The target is a bacterial protein containing a DUF2384 domain, and the binder is a nanobody.

Target sequence: MQAAEKAILMVGNKLGLNLSEVAAALNVHPRTVYRYKNHESVPSPDVRDRLGKLREISQLLTEVFVDQEAQLDWLYGSVPMLLGQRPIDKIRKGELDEVISILAGIHSGAFA

Starting nanobody: EVQLVESGGGLVQAGGSLRLSCVASGITEDSYVMAWYRQPPGNERDWVATIVNEGTNYADSVKGRFTVSRDNAKNTLYLQMNSLEPEDTATYYCWDRYNRIWGQGTLVTVSS

The site is largely helical and spans target residues Leu9 to Glu21 and Gln68 to Arg92. Numbering runs sequentially along each chain, without an antibody scheme. All structures and outcomes here are computed, and none is confirmed by experiment. Each variant is built on and compared with the incumbent, the best design so far.

## Variant 1

Problem: Does R97Y gain or lose predicted affinity?

Solution: It gains greatly and becomes the incumbent. In CDR3, binder Arg97 forms salt bridges with target Glu69 and Asp73. Tyr97 gives these up but still lies against target Leu72 and Tyr76, while framework Tyr37 meets target Glu69. An aromatic ring probably suits this hydrophobic patch better than a flexible, charged chain.

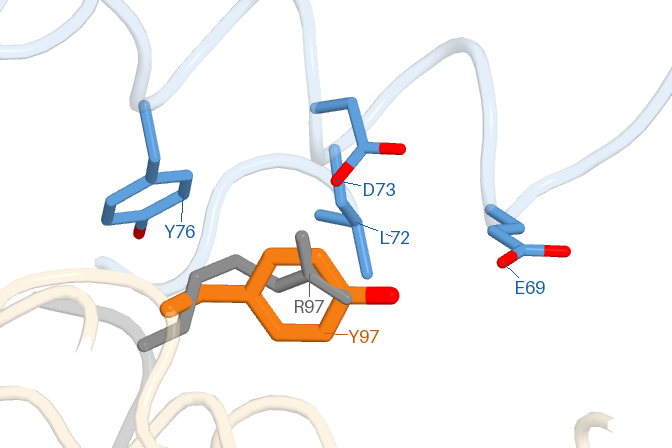
R97Y beside target Glu69, Leu72, Asp73 and Tyr76, with the old side chain gray, the new one orange and the target blue. Each close-up shows one of several predicted models, with close polar atoms joined by dashes; the text counts only contacts that most of the models share.

## Variant 2

Problem: How does S31M/N57G affect the modelled bound state?

Solution: It is strongly destabilised. Binder Ser31 in CDR1 only grazes the target, and Met31 finds no lasting contact. In CDR2, Gly57 lacks the amide that hydrogen-bonds to target Gln68, a plausible cost, though either swap could be responsible.

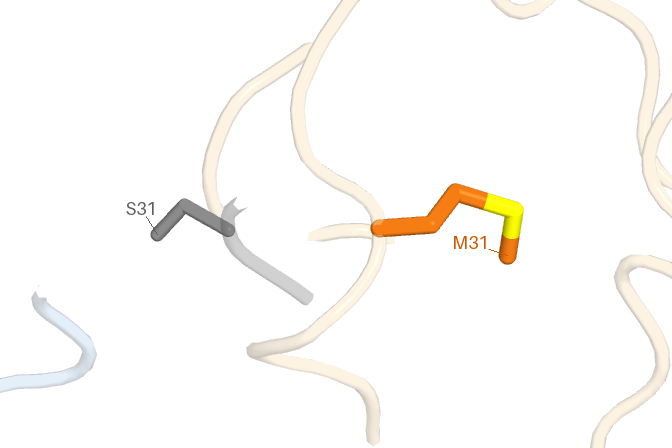
S31M, with the old binder laid onto the new pose and no target residue close enough to draw.

## Variant 3

Problem: Is D30S/V33I/Y98F likely to hurt the interaction?

Solution: Yes, the predicted harm is large, and no reliable pose emerges. Phe98 lacks the hydroxyl of binder Tyr98, which hydrogen-bonds to target Arg86 and Asp89. Ile33 adds bulk by target Leu72 and Tyr76, while Ser30 removes a peripheral charge. Their effects cannot be separated.

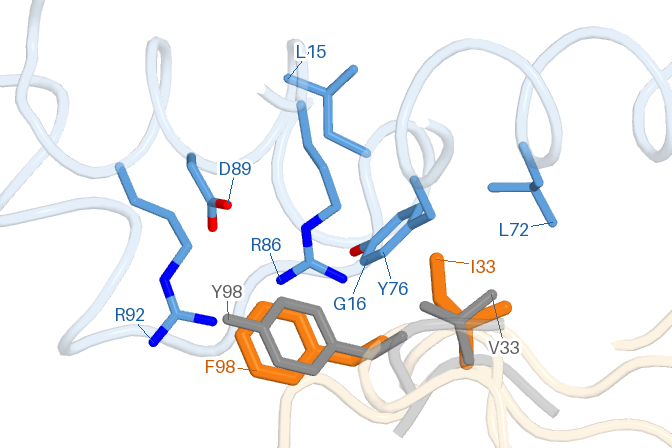
Y98F and V33I near target Leu72, Tyr76, Arg86 and Asp89.

## Variant 4

Problem: Is predicted binding diminished in N53Y/Y97F/R100Y?

Solution: Yes, sharply, and the binder cannot be placed with confidence. Binder Asn53 hydrogen-bonds to target Asn13 and the Leu17 backbone, which a bulky ring may be unable to copy. Losing the Tyr97 hydroxyl or the binder's loosely engaged Arg100 could also matter.

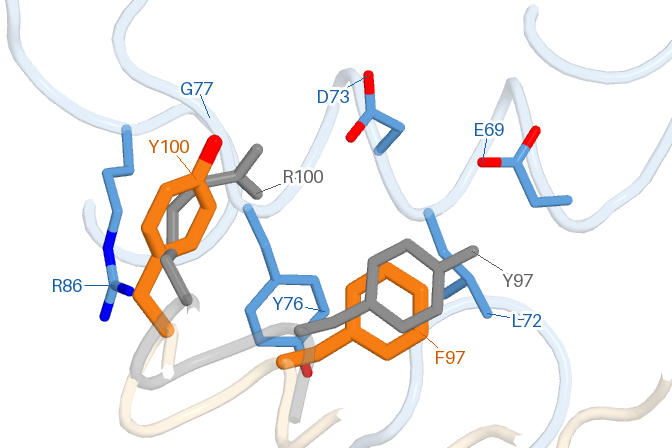
Y97F and R100Y near target Glu69, Leu72, Asp73 and Tyr76.

## Variant 5

Problem: True or false: Y32N/Y98A changes predicted binding very little.

Solution: False; binding improves, and this becomes the incumbent. Binder Tyr32 has no stable partner, whereas Asn32 hydrogen-bonds to target Glu21 and the Gly16 backbone. Ala98 sheds the ring's wider contacts but still touches target Tyr76 and keeps a backbone bond to Arg86. Binder Glu29 now pairs with target Arg86 and Arg92. The new polar contacts may outweigh the lost packing.

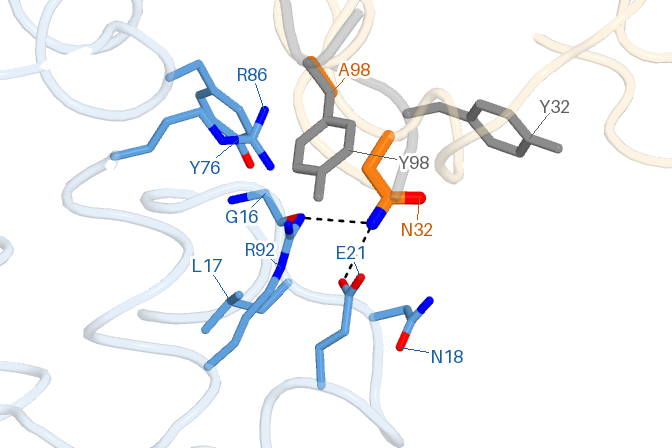
Y98A and Y32N near target Gly16, Glu21, Tyr76 and Arg86.

## Variant 6

Problem: Up, down or flat: where does V52L/N53D/G55N send predicted binding?

Solution: Far down. In CDR2, Leu52 keeps valine's contact with target Leu72 but loses Asn13. Asp53 loses the hydrogen bond to the target's Leu17 backbone, perhaps because it cannot donate one as asparagine can. Binder Asn55 bonds to target Asn13, apparently without compensating.

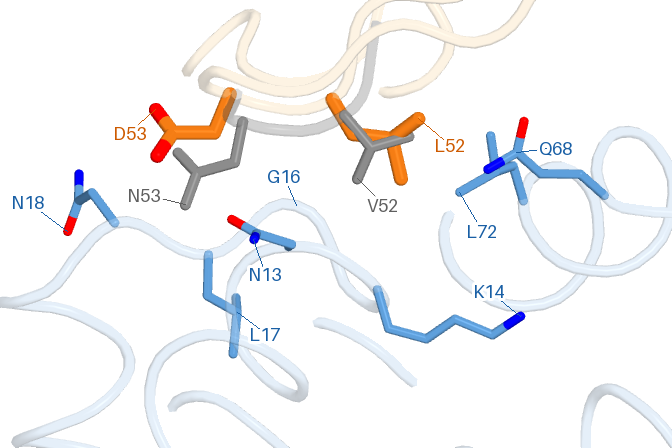
V52L and N53D near target Asn13, Leu17 and Leu72.

## Variant 7

Problem: Does V52L/G55N/Y97I gain or lose predicted affinity?

Solution: It loses heavily. Binder Leu52 shifts from target Asn13 to Gly16, and Asn55 settles against Asn13. Ile97 retains target Leu72 and Tyr76 but, unlike tyrosine, misses Asp73. These modest changes do not clearly explain the drop.

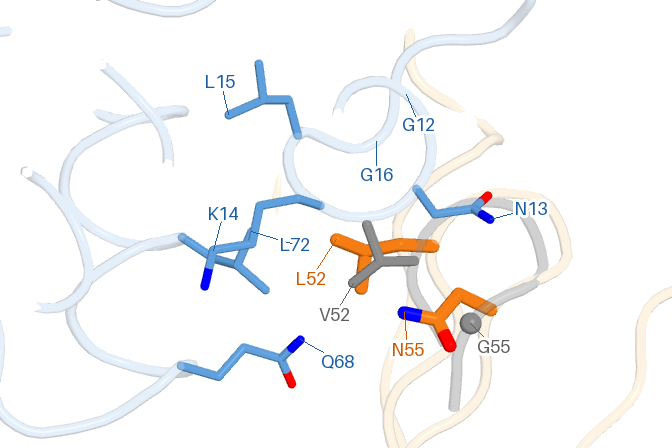
V52L and G55N near target Asn13, Gly16 and Leu72.

## Variant 8

Problem: What does V52S/E54D do to the modelled bound state?

Solution: It is greatly destabilised, with no trustworthy pose. Serine offers less nonpolar surface than binder Val52, which rests on target Asn13 and Leu72. Binder Glu54 bonds to target Asn13 through its backbone, so the effect of shortening it is unclear.

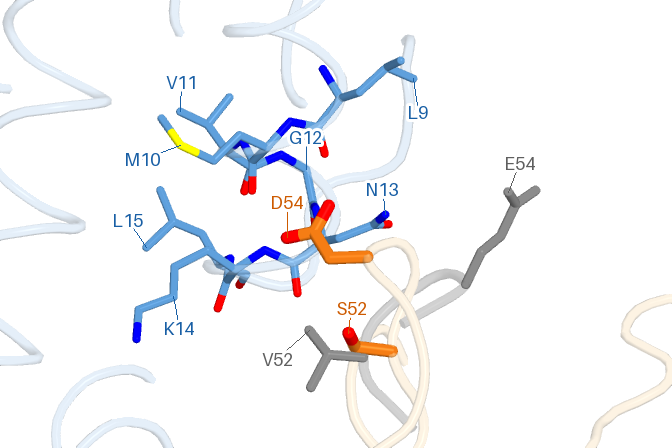
V52S and E54D laid onto the earlier pose, near target Gly12, Asn13 and Lys14.

## Variant 9

Problem: Would you expect N32S/Y97W to hurt the interaction?

Solution: Yes, it is predicted to hurt badly. Binder Ser32 keeps the bond to target Gly16 but loses Glu21. Trp97 adds contact with target Glu69, yet the pose shifts and binder Val52 leaves target Leu72. The larger ring may be displacing the binder.

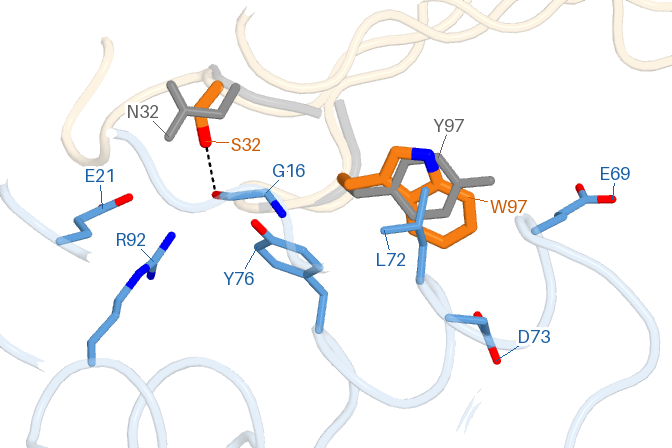
Y97W and N32S near target Gly16, Glu21, Glu69 and Tyr76.

## Variant 10

Problem: Does V52N/A98G diminish predicted binding?

Solution: Yes, severely, leaving the pose uncertain. Binder Asn52 puts a polar group where valine meets target Leu72. Gly98 removes the methyl beside target Tyr76 and may loosen CDR3. Either could contribute.

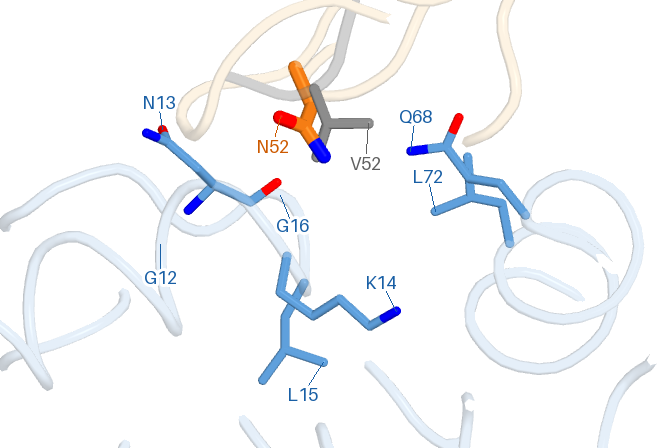
V52N laid onto the earlier pose, near target Asn13 and Leu72.

## Variant 11

Problem: True or false: V52R/N53Y barely alters predicted binding.

Solution: False; it deteriorates greatly. Binder Arg52 hydrogen-bonds to target Gln68 and the Asn13 and Lys14 backbone, but loses Leu72. Tyr53 trades the bond to target Leu17 for packing on Asn18 and Leu19, and binder Tyr37 releases target Glu69. The new contacts seem to cost more valuable ones.

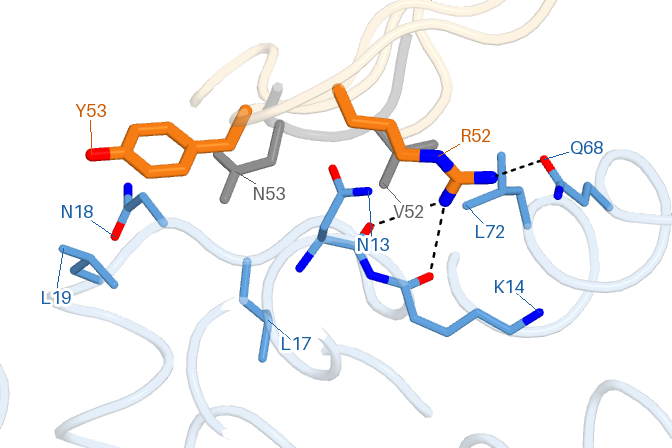
V52R and N53Y near target Asn13, Asn18, Leu19 and Gln68.

## Variant 12

Problem: Does V33N/N53H/A98V move predicted binding up, down or neither?

Solution: Steeply down, with no dependable pose. Binder Asn33 brings polarity to target Leu72 and Tyr76, His53 replaces the amide by target Leu17, and Val98 adds branching beside target Tyr76. No single cause can be identified.

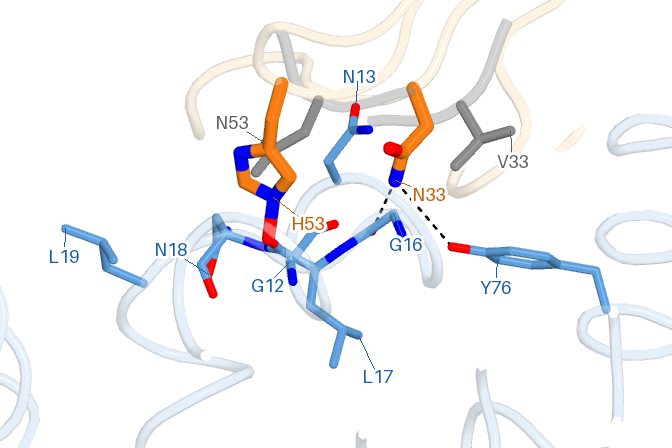
N53H and V33N near target Asn13, Leu17 and Tyr76.

## Variant 13

Problem: Does V33A/T50N/A98Y gain or lose predicted affinity?

Solution: It gains and becomes the incumbent. Binder Thr50 merely touches target Gln68, whereas Asn50 hydrogen-bonds to Gln68 and Glu69. The restored Tyr98 packs among target Tyr76, Arg86, Ile88 and Arg92 and bonds to Asp89. These gains plausibly outweigh the packing Ala33 surrenders and the lost salt bridges of binder Glu29, though the swaps share the credit.

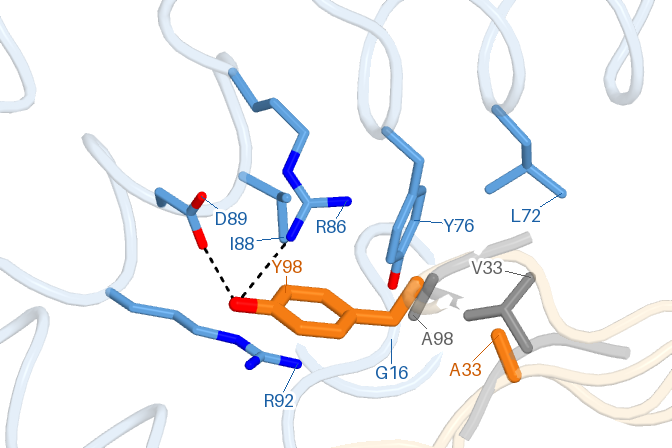
A98Y and V33A near target Tyr76, Arg86, Ile88, Asp89 and Arg92.

## Variant 14

Problem: How would you characterise the effect of D30E/N32D/Y97G on the modelled complex?

Solution: It is strongly destabilised, and no convincing pose remains. Gly97 removes the binder ring covering target Glu69, Leu72 and Tyr76. Asp32 places an acid by target Glu21, already near binder Asp30, and Glu30 keeps that charge. Lost packing and repulsion are both plausible causes.

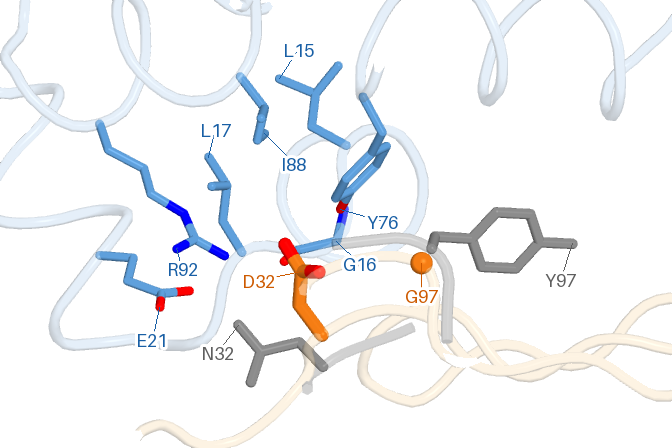
Y97G and N32D laid onto the earlier pose, near target Gly16, Glu21 and Tyr76.

## Variant 15

Problem: Is D30E/N32L/Y97L likely to hurt the interaction?

Solution: Yes, greatly, and the prediction settles on no clear pose. Leucine side chains cannot reproduce the hydrogen bonds from binder Asn32 to target Gly16, Asn18 and Glu21, or from binder Tyr97 to target Glu69. The part played by Glu30 is unknown.

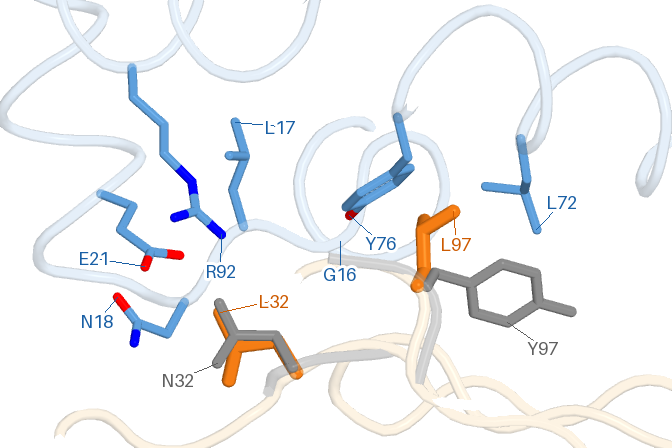
Y97L and N32L laid onto the earlier pose, near target Asn18, Glu21, Leu72 and Tyr76.

## Variant 16

Problem: Is predicted binding diminished in D30Q/N32H/V52H?

Solution: Yes, by a wide margin. Binder Gln30 loses aspartate's salt bridge to target Arg92, and His32 loses asparagine's hydrogen bonds. His52 moves from target Asn13 to Gly16 and Leu72, while binder Asn53 loses its bond to Asn13. The weakened polar network probably accounts for the drop.

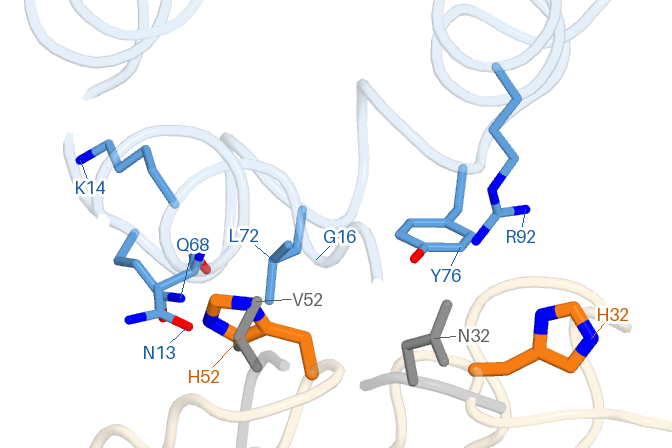
V52H and N32H near target Asn13, Gly16, Leu72 and Arg92.

## Variant 17

Problem: True or false: Y97F changes predicted binding very little.

Solution: False; binding deteriorates. Phe97 still rests on target Leu72 and Tyr76, but without the hydroxyl it loses the bond to Glu69. Binder Trp47 and Asn50 also lose their bonds to target Glu69. This lone swap suggests that the hydroxyl helps organise the surrounding network.

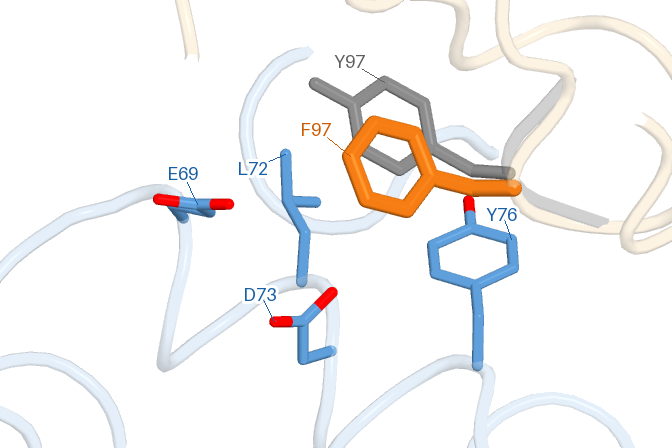
Y97F near target Glu69, Leu72, Asp73 and Tyr76.

## What the target wants

Variant 13 is the best overall. It carries Y32N/V33A/T50N/R97Y, has a confidently modelled interface and is predicted to bind far better than the start.

Final nanobody: EVQLVESGGGLVQAGGSLRLSCVASGITEDSNAMAWYRQPPGNERDWVANIVNEGTNYADSVKGRFTVSRDNAKNTLYLQMNSLEPEDTATYYCWDYYNRIWGQGTLVTVSS

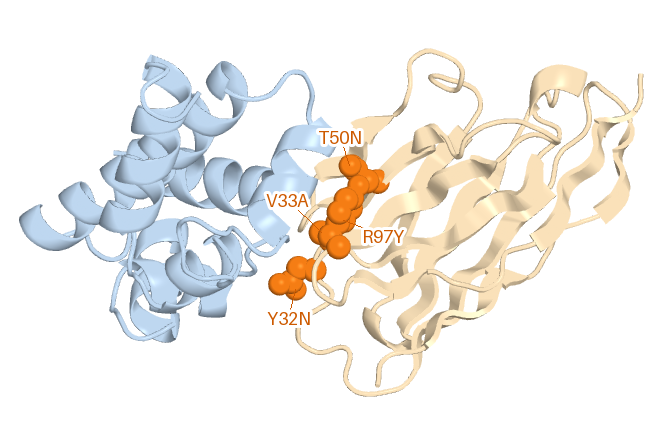
The final complex, with the target pale blue, the binder pale orange and side chains that differ from the start as orange spheres.

The predictions most clearly favor tyrosine at binder position 97, with its ring on target Leu72 and Tyr76 and its hydroxyl at Glu69. Binder Tyr37, Trp47 and Asn50 supply further hydrogen bonds to that glutamate. Binder Tyr98 makes broad contact around target Arg86 to Arg92, although alanine is tolerated there in one improved variant.

Along the target's Gly12 to Glu21 stretch, the predictions favor small amides at binder positions 32 and 53 and a compact valine at 52. They disfavor bulky residues at these positions, an added acid near target Glu21, and replacing Tyr97. Apart from the arginine and phenylalanine comparisons at 97, these preferences come from combined swaps and remain tentative.